Designing a minibinder for a Nitrososphaera muconolactone isomerase domain-containing protein

The surface our binder covers is built from helices and their adjoining loops, where leucines, methionines, prolines and a phenylalanine lie among glutamines and a lysine. It belongs to a muconolactone isomerase domain-containing protein from Nitrososphaera, and the 94-residue binder meets it with two helices and the loop between them.

Target sequence: MGAHLSCMLYLVIDAVKLEFVSPDLAVAQMKMLQQTFSIYRELKEQGKLKFAYAFADSPGGIMVLDVASNEELQQTLFLLPSMPLVNRTVRPLTEIKQVEDLITELESIVSSMPRTPGEKKPPSS

Starting binder: DNEILSKLAKLIENLLEEDLDKEDAKNTFEMYLTHAIDALKGLSENADEDDKEEYEEIIEEAEDLIDYLKSDEADDIDEIREAVSDFAKLLRSV

Predicted complex (target, then binder):
């Protein structure tokens, strides 16, 4: 049984909601964030969090998750105590190599197409 | 034996170890319970019927506990912590 068989990468962008900057709730908000960062460390140890960075100029940050399924992604995100404190955007990612391979394939297809009526295709090397 | 409920239990157990005064504790526990309710509602949509039924029971208990925390009866930090600890035990018992 493999330790980790994930192949799905997601960029998660969290922006802290301004309405949660309340003195009356500050301790509660800090505790929820502390728990969230503790979970980030666990996810990193499991190989499921590739990296996380805070924004330097605003409250919030990003993380890249490597999970096995959409179900695992949803479970991971819904269990983060930061969930009610942030506006979240999730984008699927792929490796640059996959885009390079696609471009190479498209280039080959385009090179085999006639450019004008009657134009002969260049010989292959 | 439910991994979602075990993770939620771990979160509240960690909060119970914090040395918080009464008002900070009530706010923190309420925020956790609100988060747990929202998380379980979201996860329930794709859960099987046994898990949905369990999540619904947990949500009802969490809502009752929030009502207690907002009431005038929640005035003793030791009783508040005991009520929240009982909720954590509920999470681990399913």
């Amino acid at each position: 049984m493999g330790a980790h068989l994930s192949c799905m990468l997601y960029l998660v962008i969290d922006a802290v909601k301004l309405e949660f900057v309340s003195p009356d709730l500050a301790v509660a908000q800090m505790k929820m964030l502390q728990q969230t960062f503790s979970i980030y460390r666990e996810l990193k140890e499991q190989g499921k969090l590739k990296f996380a960075y805070a924004f330097a100029d605003s409250p919030g940050g990003i993380m890249v998750l490597d999970v096995a399924s959409n179900e695992e992604l949803q479970q991971t995100l819904f269990l983060l105590p930061s969930m009610p404190l942030v506006n979240r955007t999730v984008r699927p990612l792929t490796e640059i190599k996959q885009v390079e391979d696609l471009i190479t394939e498209l280039e080959s297809i385009v090179s085999s197409m006639p450019r004008t009526p009657g134009e002969k295709k260049p010989p292959s090397s | 034996d439910n991994e979602i409920l075990s993770k939620l239990a771990k979160l509240i157990e960690n909060l119970l170890e914090e040395d918080l005064d009464k008002e900070d504790a009530k706010n923190t526990f309420e925020m956790y319970l609100t988060h747990a309710i929202d998380a379980l509602k979201g996860l329930s949509e794709n859960a099987d019927e046994d898990d949905k039924e369990e999540y619904e029971e947990i949500i009802e208990e969490a809502e009752d506990l929030i009502d207690y925390l907002k009431s005038d009866e929640a005035d003793d930090i030791d009783e508040i912590r005991e009520a929240v600890s009982d909720f954590a035990k509920l999470l681990r018992s399913v």

Every structure and binding outcome here is computed, and none is measured. Each design is made from the best one so far, called the reference, and compared with it.

1. Binder D24 rests on target V27, while binder M31 lies among target L25, A28, Q29 and M32. Following D24H/M31F, how does predicted binding compare with the reference? It is far worse, and no reliable complex emerges. A rigid ring may fit poorly where flexible methionine lay, but this pair cannot tell us which change is responsible.

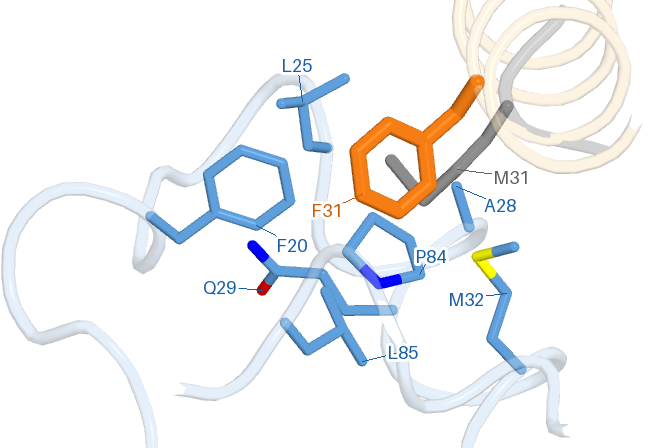
M31F beside target L25, A28, Q29 and M32, with the old side chain gray, the new one orange and target residues blue. These views use one predicted model apiece and draw its polar contacts as dashes; the text goes by what most predictions agree on, which may be fewer bonds.

2. M31G/A39D alters that same methionine and binder A39, which sits against target F78 from the second helix. We need a design at least as good as the reference: does this one clear the bar? No, it is predicted to fall far short, with no dependable placement. Glycine removes a nonpolar side chain and aspartate brings charge to an aromatic face, so either could be costly.

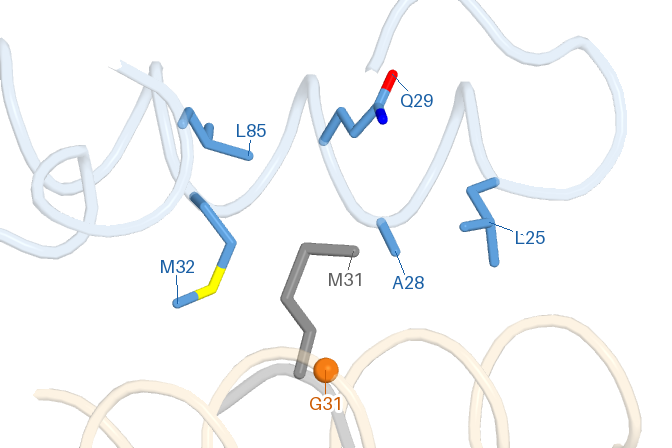
M31G laid onto the reference pose, near target L25, A28, Q29 and M32.

3. Binder G42, in the second helix, only grazes target F78. Would G42M be a step backward? Yes, predicted binding worsens. Methionine does pack against F78, but elsewhere the hydrogen bond to target Q35 passes from the backbone of binder L11 to binder N14. Perhaps the added bulk shifts how the helices sit.

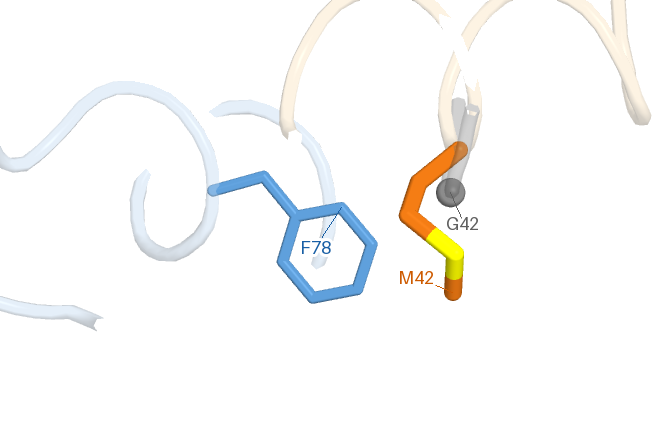
G42M beside target F78.

4. E18, in the binder's loop, lies against target K31 and forms a salt bridge with it, while binder A39 contacts target F78. Where does E18Q/A39V leave us? Predicted binding is much poorer, and the binder's position becomes uncertain. Glutamine gives up the charge pairing, and branched valine may crowd F78, though their effects cannot be separated.

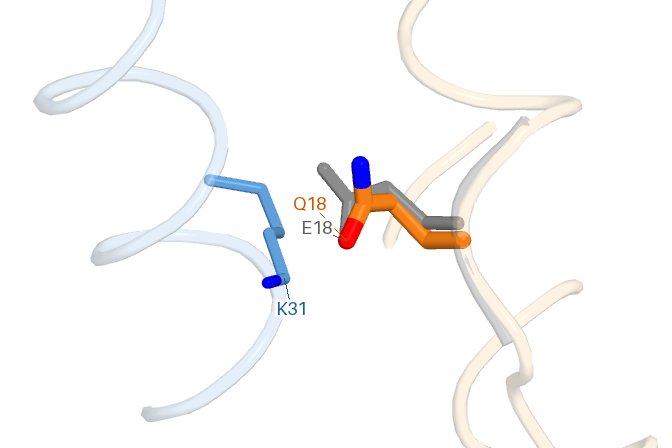
E18Q laid onto the reference pose, beside target K31.

5. D24W/G42F puts rings at both ends of the second helix's contact face, where the binder touches target V27 and skims target F78. Does it measure up to the reference? No, the prediction is far worse and offers no trustworthy pose. There may be too little room at either site, or at both.

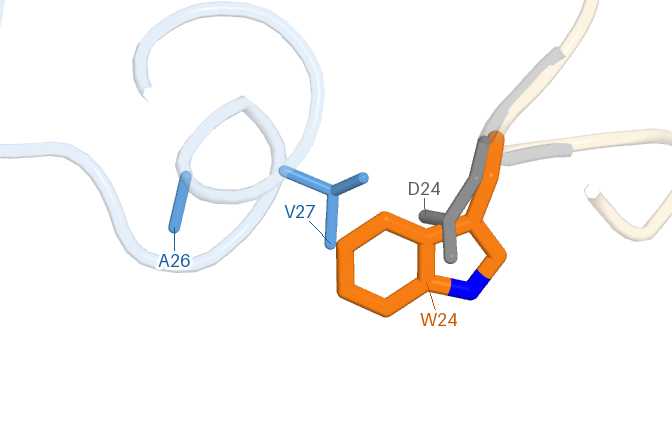
D24W laid onto the reference pose, near target A26 and V27.

6. L20, in the binder's loop, makes only glancing contact with target V27 and K31. Would L20W set us back? Yes, binding is expected to weaken. Tryptophan now packs against K31, so the gain in contact does not explain the result. The large ring might disturb the loop.

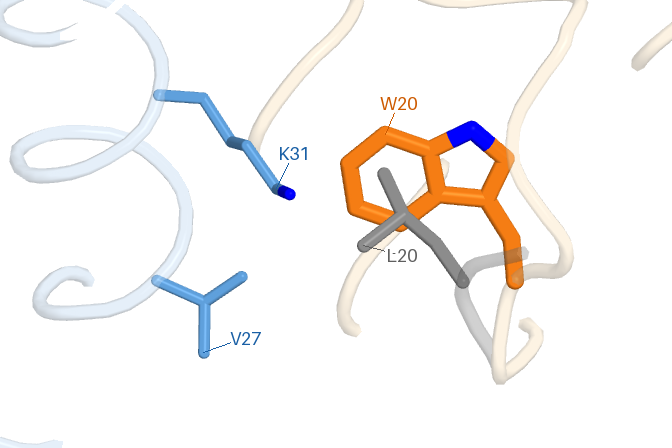
L20W near target V27 and K31.

7. Binder D38, in the second helix, just reaches target M83. After D38E, how does the binder compare? It is predicted to bind better, and becomes the reference. Glutamate brushes target M83 and P84, contacts too faint to explain the gain. Its extra carbon may place the charge more comfortably, and it generally suits a helix better than aspartate does.

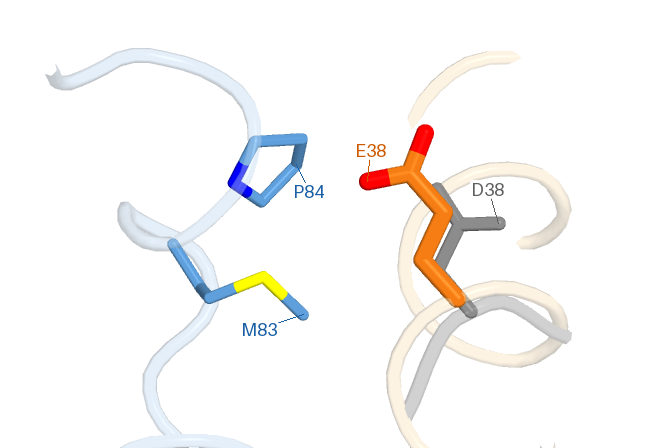
D38E near target M83 and P84.

8. Further along that helix, binder L43 nestles against target Q74, Q75 and F78. Does L43F meet the standard of our new reference? Yes, it roughly matches it in the prediction, so we keep leucine. Phenylalanine retains all three partners and adds target L79. The site seems to accept a larger nonpolar group without rewarding it.

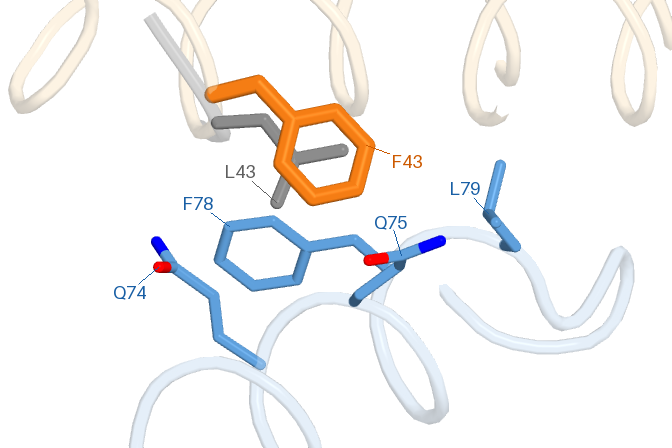
L43F among target Q74, Q75, F78 and L79.

9. Binder L11, in the first helix, touches target P81 and Q35 and hydrogen-bonds to Q35 through its backbone. Would L11D/L43K, which also replaces the leucine on target Q74, Q75 and F78, lose ground? Yes, a great deal by prediction, leaving no credible complex. Charges are costly to bury, which may matter at either position.

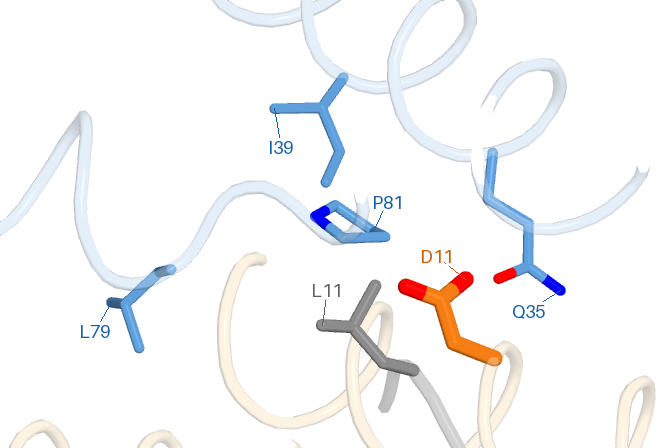
L11D near target Q35, I39, L79 and P81.

10. L11R/A39M replaces the binder's leucine on target Q35 and P81 and its alanine on target F78. How does it fare against the reference? Modelled binding is far worse, and the pose is unresolved. Arginine brings charge to a largely nonpolar spot and methionine needs more room than alanine, but neither is tested alone.

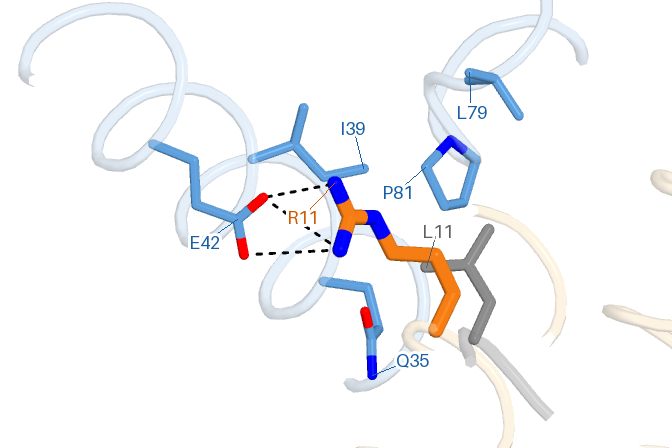
L11R near target Q35, I39, E42, L79 and P81.

11. Now take D24H by itself, at the binder's contact with target V27. Is it at least as good as the reference? No, it is predicted to fall short. Histidine still touches V27, but binder L15 loses target M32 and Q35, while binder Y32 packs on M32 and hydrogen-bonds to Q35 and the backbone of target K31. Aspartate often stabilizes the start of a helix, so losing it may reseat the binder. The milder loss suggests that M31F added to the damage in design 1.

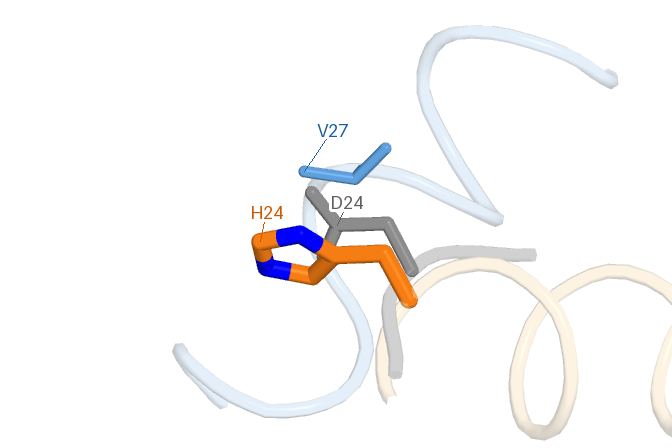
D24H beside target V27.

12. Binder N14, in the first helix, is scarcely in contact with target Q35. Would N14E be a step backward? No, the prediction is more like standing still, and the reference stays. Glutamate hydrogen-bonds to Q35, and binder K10 gains a salt bridge with target E42. Such polar pairings may only repay the cost of displacing water.

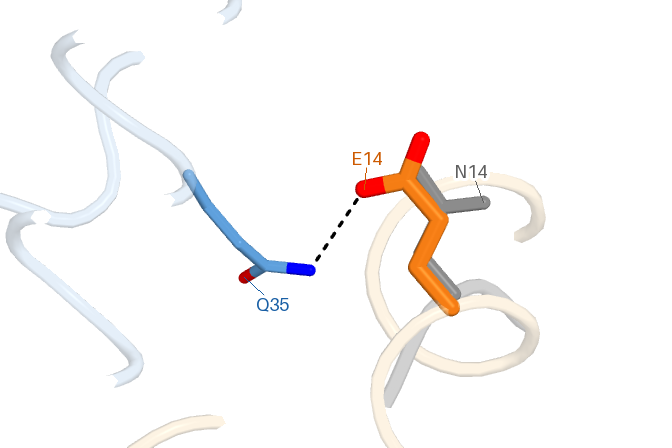
N14E beside target Q35.

13. Binder A39 presents just a methyl group to target F78. What does A39W do to predicted binding? It falls far below the reference, with no convincing pose. This single change suggests a tight space, which would also fit the losses in the pairs containing aspartate, valine or methionine here.

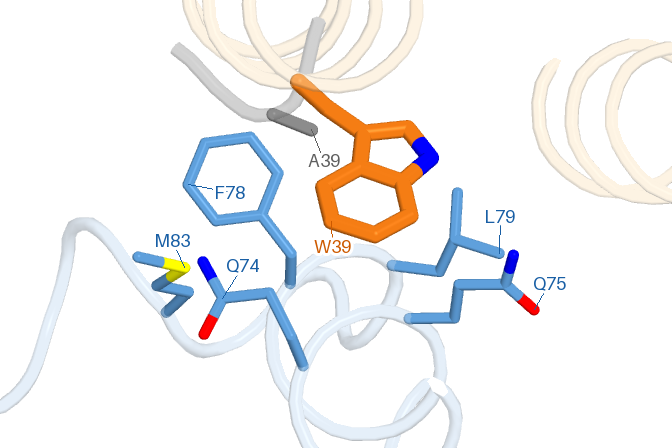
A39W near target Q74, Q75, F78, L79 and M83.

14. L43V shortens the binder side chain that meets target Q74, Q75 and F78. Does it clear the bar? No, binding is expected to be weaker. Valine keeps Q75 and F78 but loses Q74, although binder L11 picks up target I39. Since phenylalanine was tolerated, this position probably needs at least leucine's reach.

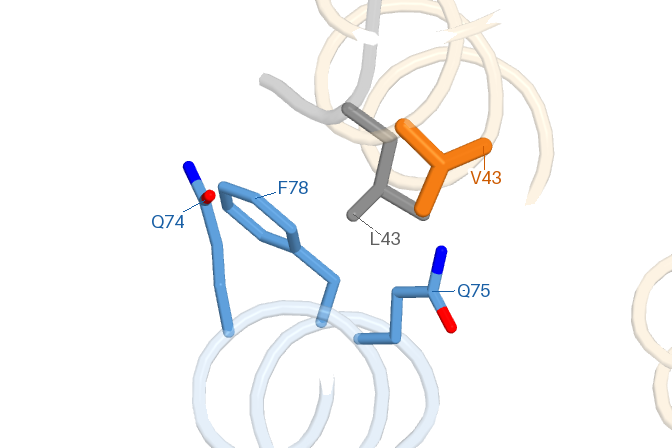
L43V near target Q74, Q75 and F78.

15. Binder L8, in the first helix, leans on target L79, and binder E18 pairs with target K31. Would L8F/E18L be a retreat? Yes, a large one in the prediction, with no settled position for the binder. Both designs that remove E18's charge fare badly, which hints that the salt bridge matters, but each carries a second change, and here phenylalanine could crowd L79.

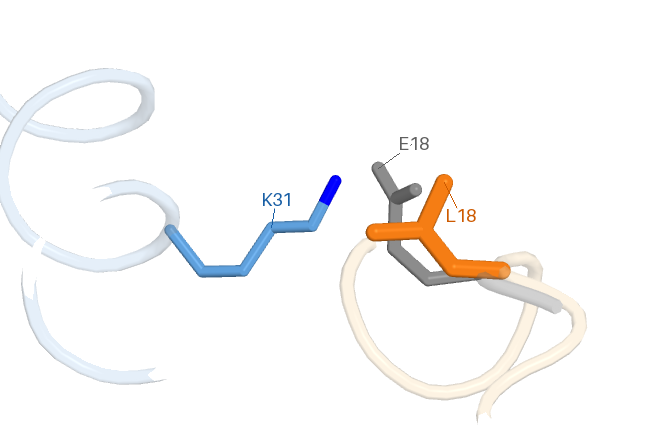
E18L laid onto the reference pose, beside target K31.

16. Binder L15, in the first helix, packs against target M32 and Q35, while Y32, in the second, only skims M32. Following L15V/Y32H, how does the binder compare? It is predicted to bind better, and becomes the reference. Valine barely reaches target K31 and Q35, but histidine packs on M32 and hydrogen-bonds to Q35. Binder N14 also bonds to Q35, and binder H35 gains M32. Two smaller side chains may let the surfaces settle together, though the credit belongs to the pair.

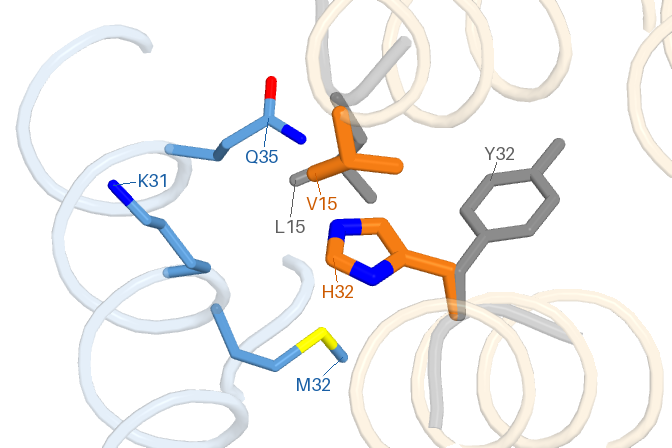
L15V/Y32H near target K31, M32 and Q35.

The best design overall is design 16, which carries L15V, Y32H and D38E. It has a confidently modelled interface and is predicted to bind far better than the starting binder.

Final binder: DNEILSKLAKLIENVLEEDLDKEDAKNTFEMHLTHAIEALKGLSENADEDDKEEYEEIIEEAEDLIDYLKSDEADDIDEIREAVSDFAKLLRSV

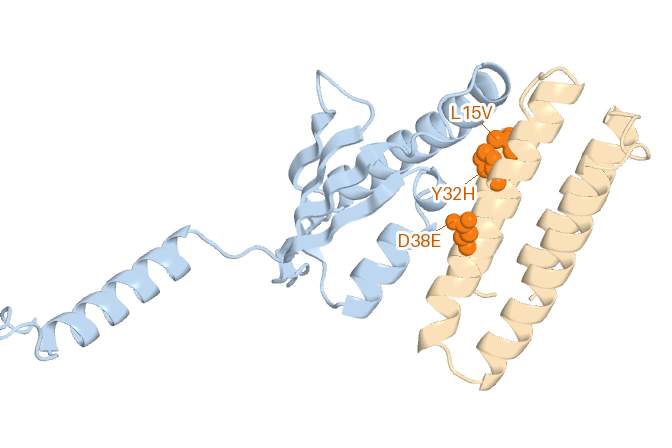
The final complex, with the target pale blue, the binder pale orange and side chains that differ from the start as orange spheres.

So what does this target want? The predictions favor close-fitting nonpolar side chains: binder L8 on target L79, L11 on P81, a flexible M31 among target F20, L25, A28, Q29 and M32, a small A39 against F78, and leucine or phenylalanine at binder position 43. Support is most direct at 39 and 43, since positions 8, 11 and 31 were only changed in pairs.

Around these, the favored design places polar partners. Binder E18 pairs with target K31, and binder N14, H32 and the L11 backbone hydrogen-bond to target Q35, with the smaller V15 nearby. Binder H35 bonds to the backbone of target F78 and L80, and binder N27 to the backbone of target D24, though neither was varied. Aspartate is preferred to histidine at binder position 24, and glutamate to aspartate at 38.

The predictions argue against added bulk at binder positions 20, 24, 39 and 42, against shortening 43, and, less certainly, against charging the nonpolar contacts or removing the salt bridge. An extra contact, on its own, is no promise of better predicted binding.